Biochemist: What surface does this nanobody cover on RecX from Bifidobacterium dentium? Both chains are numbered sequentially, without antibody numbering.

Target: MRLIDDEAYAQSAVRYCAARLMGRRGAVTELTRKGVDRVLAQRVCAEADSRGVFDDAAWELGRRTARKTAGMDLEVRRRRLWSAGGRKGHNPEILREIAQELFVEERD

Starting binder: EVQLVESGGGLVQAGGSLGLSCSASGLIVSTVANGWYRQAPGKQREFVARILRSGSTSYADTVKGRFTISRDNAKNTVYLQMNSLKPEDTAVYYCSSVTLSGDEYWGQGTLVTVSS

A model of the two together, with the target as the first chain:
């Protein structure tokens, strides 16, 4: 069945997008670019979102960005997070949460 | 050295409850973000719950309303209370901590089996 093959392909593509630290919006765009039907792409990404797949990807992006920008001025570090998160299509609300948690001055 | 040790896993009937603990040493749980993840056999590890330094919590949609993450700073321990358990909650559960520098620490995991 063509639909069953499309479902399996879409599921694999979402896992690929998550491994590349894409957010939900970025993953839907990528799946449609790869030829997945838009309705199917939106559904499989919503299902992954409900399991926390994109939450986890955003936090991994945040952790990597925090490590890569260690020692820089805080404003530069935050700008780097917003730029990287935007490019990957992450939800601004989760990026703000990550910034507030990982991109602050350390208290002694 | 940082060490996270999970405990509390076991076999429980569907509909039942189970509480997990994560004891930390080498870091102070109130100074980091703490989380719980789980991995079922043959599947990728997935996010379950997170508690931030502020005390704010977040959950995967699949566990909202059933699971509660909390923290006891005096015992340097993070908890996951799991209620209304379902067979699909069967997994190895891992606690994690994320520092301000972005370093991530993991426990060795504790097995939770939910029988029908």
């Amino acid at each position: 069945m063509r639909l069953i093959d499309d479902e399996a392909y879409a599921q694999s593509a979402v896992r690929y997008c998550a491994a590349r630290l894409m957010g939900r919006r970025g993953a839907v765009t990528e799946l449609t670019r790869k030829g997945v039907d838009r309705v199917l792409a939106q559904r499989v990404c919503a299902e992954a979102d409900s399991r926390g797949v994109f939450d986890d990807a955003a936090w991994e992006l945040g952790r990597r960005t925090a490590r890569k920008t260690a020692g820089m001025d805080l404003e530069v570090r935050r700008r780097r997070l917003w730029s990287a998160g935007g490019r990957k299509g992450h939800n601004p609300e989760i990026l703000r949460e990550i910034a507030q948690e990982l991109f602050v001055e350390e208290r002694d | 050295e940082v060490q996270l040790v999970e405990s509390g896993g076991g076999l429980v009937q569907a509909g039942g409850s189970l509480g997990l603990s994560c004891s930390a040493s080498g870091l102070i749980v109130s100074t980091v973000a703490n989380g719980w993840y789980r991995q079922a056999p043959g599947k990728q590890r997935e996010f379950v719950a997170r508690i931030l330094r502020s005390g704010s919590t977040s959950y995967a949609d699949t566990v909202k309303g059933r699971f509660t993450i909390s923290r006891d700073n005096a015992k340097n321990t993070v908890y996951l209370q799991m209620n209304s358990l379902k067979p699909e909650d069967t997994a190895v559960y891992y606690c994690s901590s994320v520092t301000l520098s972005g370093d991530e620490y993991w426990g060795q995991g504790t097995l939770v089996t939910v029988s029908s």

Structural biologist: A largely helical, acid-rich one. The binder's framework meets target Ser50 to Asp56, CDR2 reaches Asp55, Trp59, Glu97 and Glu101, and CDR3 lies by Arg63, Arg67 and Leu102. Every structure and binding outcome here is computed, not measured. Each variant is compared with the reference, the best design so far.

Biochemist: Suppose I claim that mutating binder Thr99 to Trp improves predicted binding. Do you agree?

Structural biologist: I agree, and it becomes the reference. Either side chain at this CDR3 position only grazes target Leu102, so the contacts don't explain the gain.

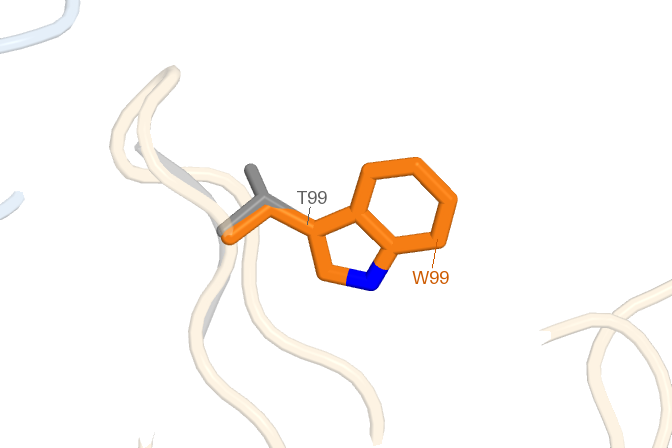
Thr99 to Trp, with the old side chain gray and the new one orange; target residues, blue in these close-ups, are too distant to appear. Throughout, dashed lines are the polar contacts of just the one model drawn; the text counts only contacts that most of the models share.

Biochemist: Is Leu100 to Tyr with Ser101 to Phe predicted to bind better?

Structural biologist: No, far worse. Binder Leu100 rests against target Leu102, Val104 and Glu106, while binder Ser101 skims target Ala66 and Arg67. The variant has no reliable placement. Aromatic rings may crowd this part of CDR3, but either mutation could be responsible.

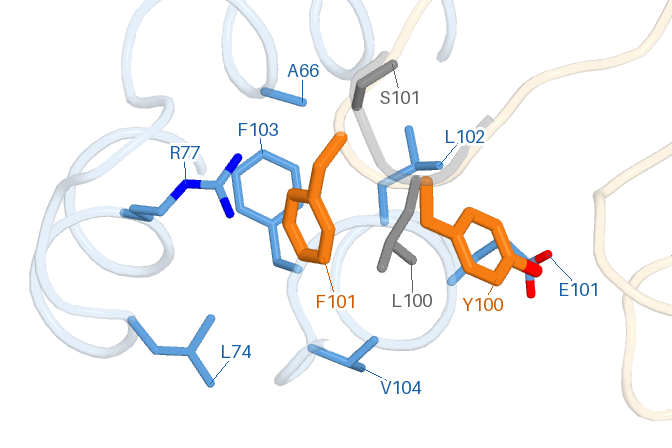
Leu100 to Tyr and Ser101 to Phe, overlaid on the reference pose near target Ala66, Leu102 and Val104.

Biochemist: How would you categorise Arg50 to Trp with Glu104 to Asp?

Structural biologist: As strongly affinity-reducing, by prediction. Binder Arg50, in CDR2, forms a salt bridge with target Asp55 and lies against Trp59. Binder Glu104, in CDR3, pairs with target Arg63 but sits near the like-charged Glu60. The pose becomes uncertain, and this pair alone can't tell us why.

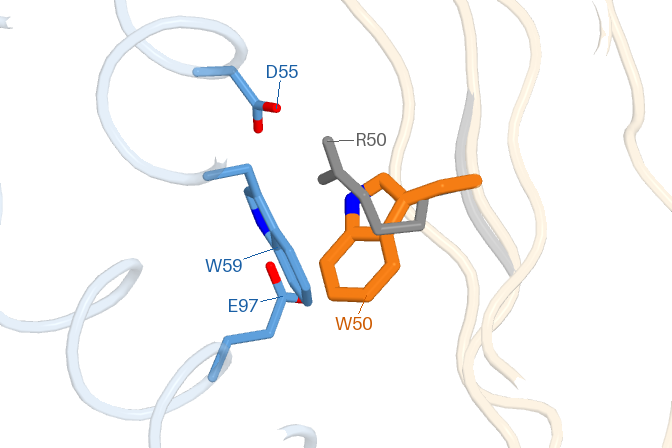
Arg50 to Trp, overlaid on the reference pose near target Asp55, Trp59 and Glu97.

Biochemist: Would I regret ordering Arg53 to Asp?

Structural biologist: Probably, as predicted binding falls sharply. Binder Arg53, in CDR2, holds target Glu101 through a salt bridge, packing and backbone hydrogen bonds. Aspartate would set acid against acid, which may be why no dependable pose emerges.

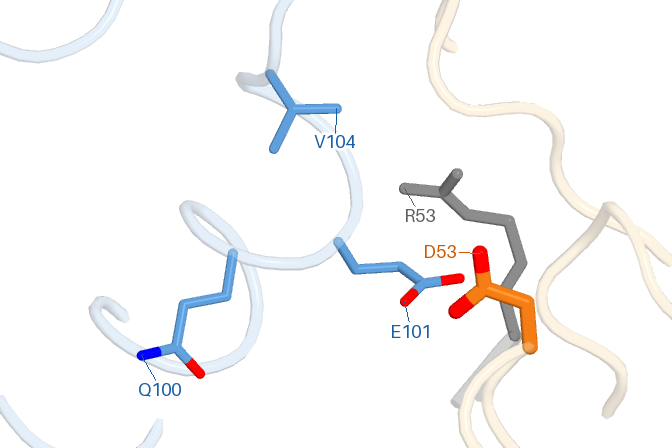
Arg53 to Asp, overlaid on the reference pose near target Gln100, Glu101 and Val104.

Biochemist: Say I claim that Arg50 to Trp alone binds better.

Structural biologist: I disagree; it is predicted to be much worse, with no settled pose, so this mutation is damaging even without Asp104. Tryptophan is bulky and neutral, and cannot replace the salt bridge to target Asp55.

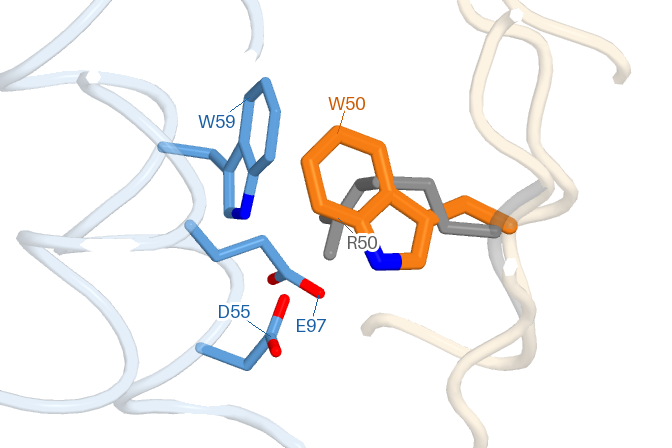
Arg50 to Trp, overlaid on the reference pose beside target Asp55, Trp59 and Glu97.

Biochemist: Is Arg53 to Tyr predicted to be the better binder?

Structural biologist: No, far worse, and its placement is unreliable. Tyrosine can donate a hydrogen bond but offers target Glu101 no positive charge, so simply avoiding repulsion seems insufficient.

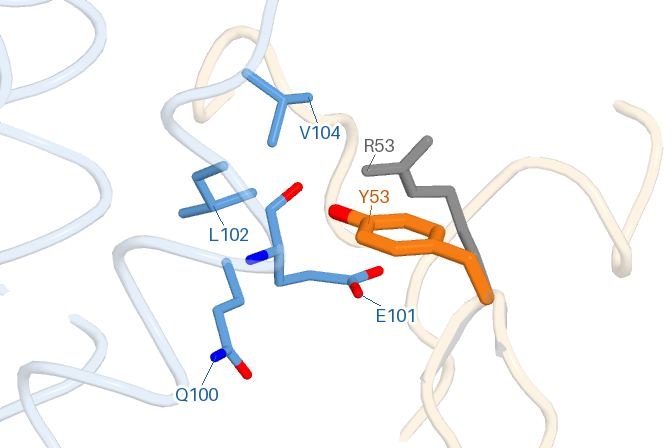
Arg53 to Tyr, overlaid on the reference pose near target Gln100, Glu101 and Leu102.

Biochemist: Does Glu104 to Thr enhance affinity, reduce it or leave it alone?

Structural biologist: It is predicted to be roughly neutral, so the reference stays. A hydrogen bond to target Arg63 replaces the salt bridge and packing, and the like-charge contact with target Glu60 disappears. The loss and the relief may cancel.

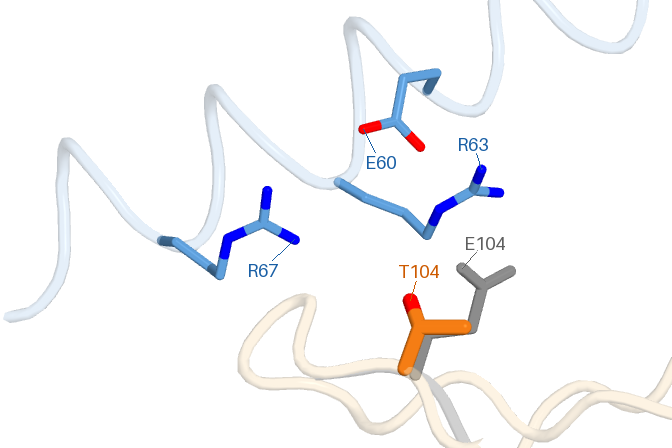
Glu104 to Thr, with target Glu60, Arg63 and Arg67.

Biochemist: Would I regret ordering Ala33 to His with Trp99 to Met?

Structural biologist: Probably; predicted binding is much weaker, with no trustworthy pose. Binder Ala33, in CDR1, sits against target Glu101, where histidine may not fit. But the helpful Trp99 goes too, so the blame can't be assigned.

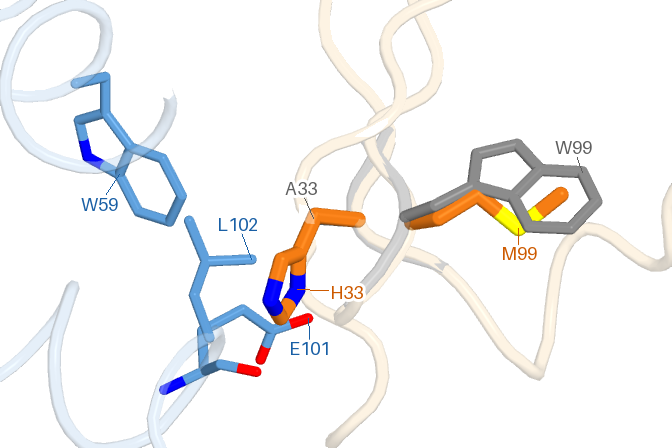
Ala33 to His and Trp99 to Met, overlaid on the reference pose near target Trp59, Glu101 and Leu102.

Biochemist: My claim is that Ser58 to Lys with Ser101 to Ile binds better. Agreed?

Structural biologist: No, it is predicted to be far worse and finds no convincing placement. Binder Ser58, in CDR2, only brushes target Glu97, as binder Ser101 does target Ala66 and Arg67. Such light contacts explain little, though both variants enlarging Ser101 fare badly, hinting at limited room.

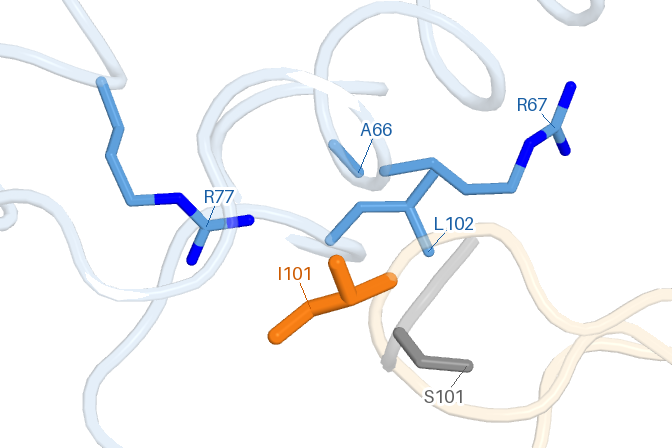
Ser101 to Ile, overlaid on the reference pose near target Ala66, Arg67 and Leu102.

Biochemist: Is Arg53 to Lys predicted to improve binding?

Structural biologist: No, it is far worse. Lysine keeps the backbone hydrogen bonds and packing with target Glu101, yet loses the salt bridge despite its charge. Taken with aspartate and tyrosine, that suggests the site needs the reach and shape of arginine's guanidinium group.

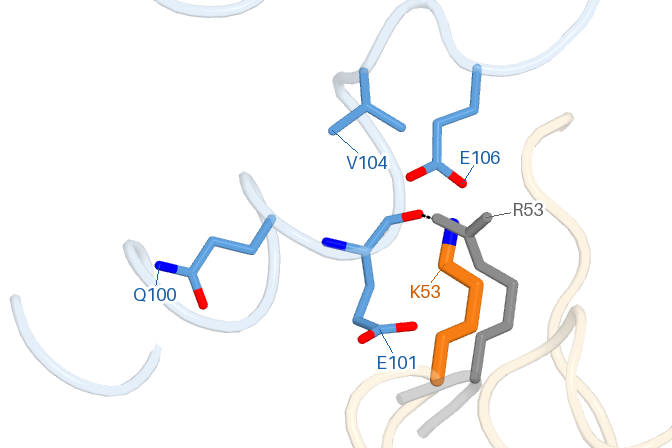
Arg53 to Lys, with target Gln100, Glu101, Val104 and Glu106.

Biochemist: Which category fits Thr31 to Gly with Trp99 to Thr?

Structural biologist: Affinity-reducing, with a large predicted drop. Binder position 31, in CDR1, has no steady target contact either way, and position 99 still just grazes target Leu102. Elsewhere, binder Arg45 loses its salt bridge to target Asp56. Undoing the tryptophan gain plausibly contributes, and glycine may loosen CDR1.

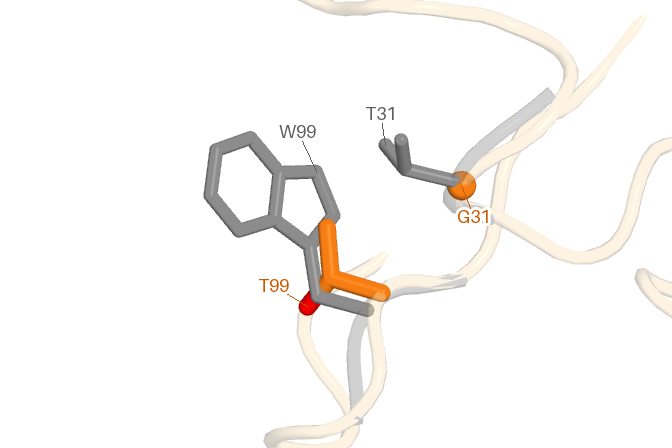
Trp99 to Thr and Thr31 to Gly, with no target residue near enough to be drawn.

Biochemist: Is Leu100 to Arg with Glu104 to Ala an order I'd regret?

Structural biologist: No, predicted binding improves, and this becomes the reference. Binder Arg100 keeps the packing on target Leu102 and Val104, though not Glu106. Binder Ala104 rests on target Arg63, giving up the salt bridge but escaping repulsion from Glu60. Binder Gly102 shifts its backbone hydrogen bond from target Arg67 to Arg63, and binder Gln44 gains one to target Arg15's backbone. Threonine also removed the acid without a gain, so charge relief seems only a partial explanation.

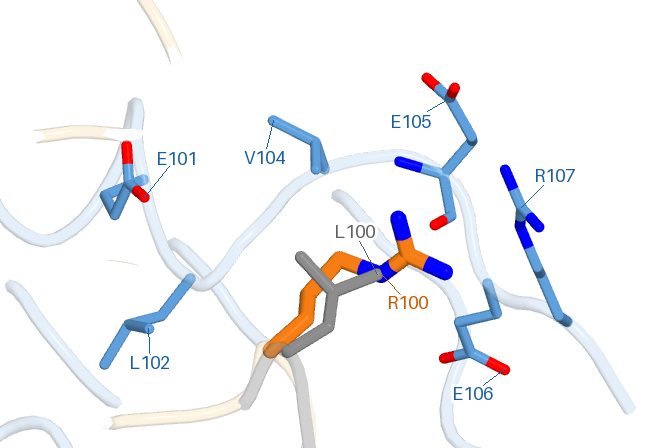
Leu100 to Arg, with target Leu102, Val104, Glu105 and Glu106.

Biochemist: Suppose I claim that Arg50 to Trp binds better on this background.

Structural biologist: I disagree; the prediction is again far worse, without a reliable pose. Binder Arg50 now bridges to target Glu97 as well as Asp55, and tryptophan can balance neither charge.

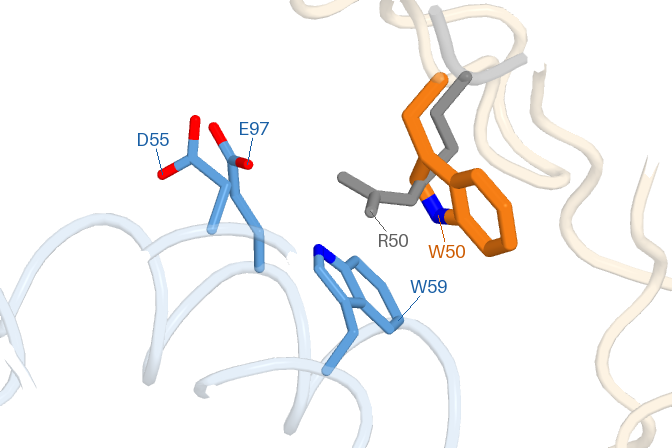
Arg50 to Trp, overlaid on the current reference pose near target Asp55, Trp59 and Glu97.

Biochemist: Is Ile28 to Thr with Leu52 to Lys predicted to bind better?

Structural biologist: Yes, and both carry into the new reference. In CDR2, binder Lys52 gives up leucine's contact with target Trp59, keeps the packing on Glu97 and Glu101, and adds a salt bridge to Glu97. Binder Gln44 trades its hydrogen bond to target Arg15 for packing on Val53. Binder position 28, in CDR1, has no steady contact before or after, so lysine is the likelier cause, though it isn't isolated.

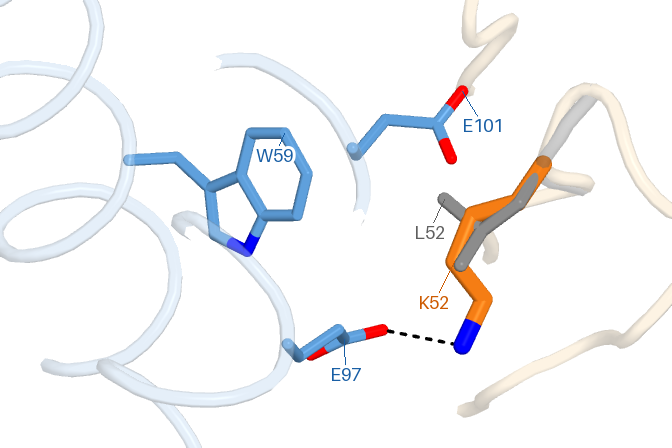
Leu52 to Lys, with target Trp59, Glu97 and Glu101.

Biochemist: How would you classify Arg100 to Leu?

Structural biologist: As about affinity-neutral in the prediction, so Arg100 stays. Arginine here lies against target Leu102, Val104 and Glu106, and leucine keeps all but Val104. The charge seems dispensable, which suggests Ala104 mattered more in the earlier pair.

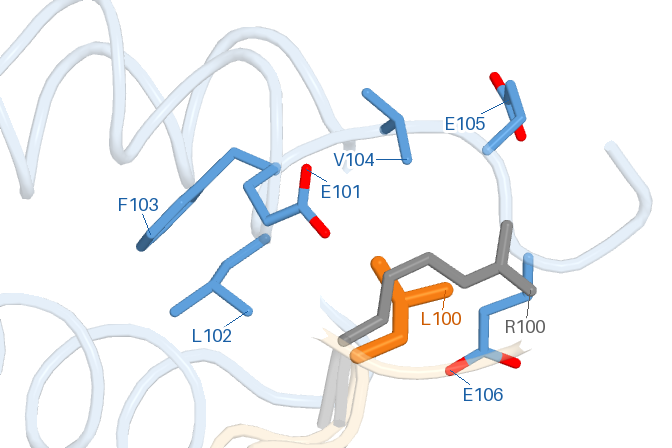
Arg100 to Leu, with target Leu102, Val104 and Glu106.

Biochemist: Would I regret ordering Arg50 to Val with Trp99 to Val?

Structural biologist: Probably; predicted binding drops steeply and the pose is uncertain. Valine at binder position 50 cannot pair with target Asp55 or Glu97, consistent with a need for positive charge there. Losing binder Trp99 may also contribute.

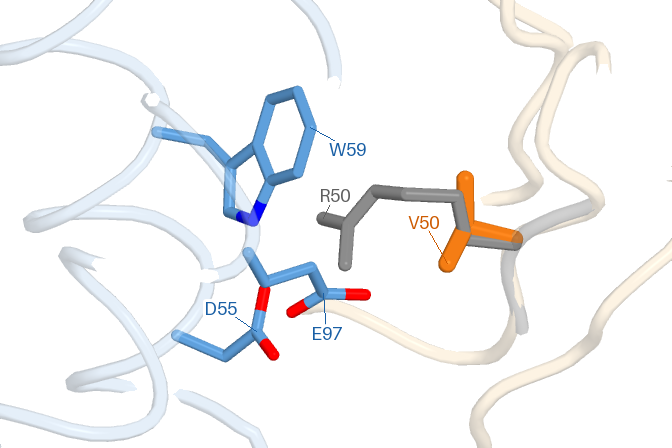
Arg50 to Val, overlaid on the reference pose near target Asp55, Trp59 and Glu97.

Biochemist: Which design comes out best overall?

Structural biologist: The one carrying Ile28 to Thr, Leu52 to Lys, Thr99 to Trp, Leu100 to Arg and Glu104 to Ala. It is predicted to bind far better than the start, with a confidently modelled interface.

Final binder: EVQLVESGGGLVQAGGSLGLSCSASGLTVSTVANGWYRQAPGKQREFVARIKRSGSTSYADTVKGRFTISRDNAKNTVYLQMNSLKPEDTAVYYCSSVWRSGDAYWGQGTLVTVSS

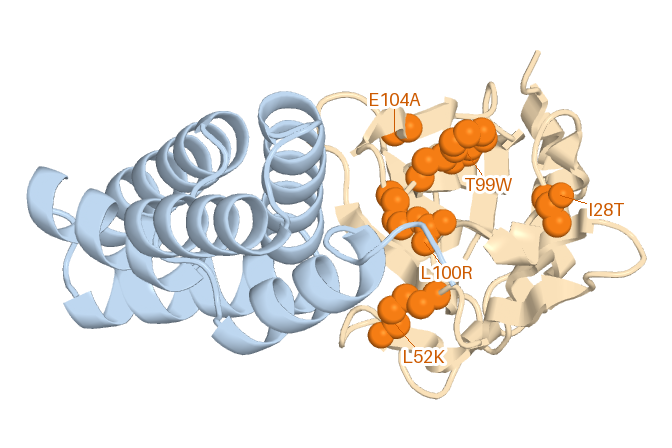
The final complex, with the target pale blue, the binder pale orange and the changed side chains as orange spheres.

Biochemist: So what does this target want from a binder?

Structural biologist: The predictions favor a positively charged CDR2 facing its acids: binder Arg50 against target Asp55 and Glu97, binder Arg53 against target Glu101, and probably binder Lys52 beside target Glu97. In CDR3 they favor Trp99, for reasons the contacts leave open, and either leucine or arginine at 100 to pack on target Leu102. Binder position 104, by target Glu60 and Arg63, needs no acid, and alanine appears to suit it.

The framework contributes too, although its roles aren't probed by mutation. Binder Arg45 and Glu46 pair with target Asp56 and Arg51, while binder Phe47, Asp61 and Thr62 make backbone hydrogen bonds to target Gly52 or Ser50.

The predictions argue against replacing Arg50 or Arg53, even with lysine at 53. Less firmly, since those mutations come in pairs, they discourage enlarging binder Ala33 or Ser101, or giving up Trp99.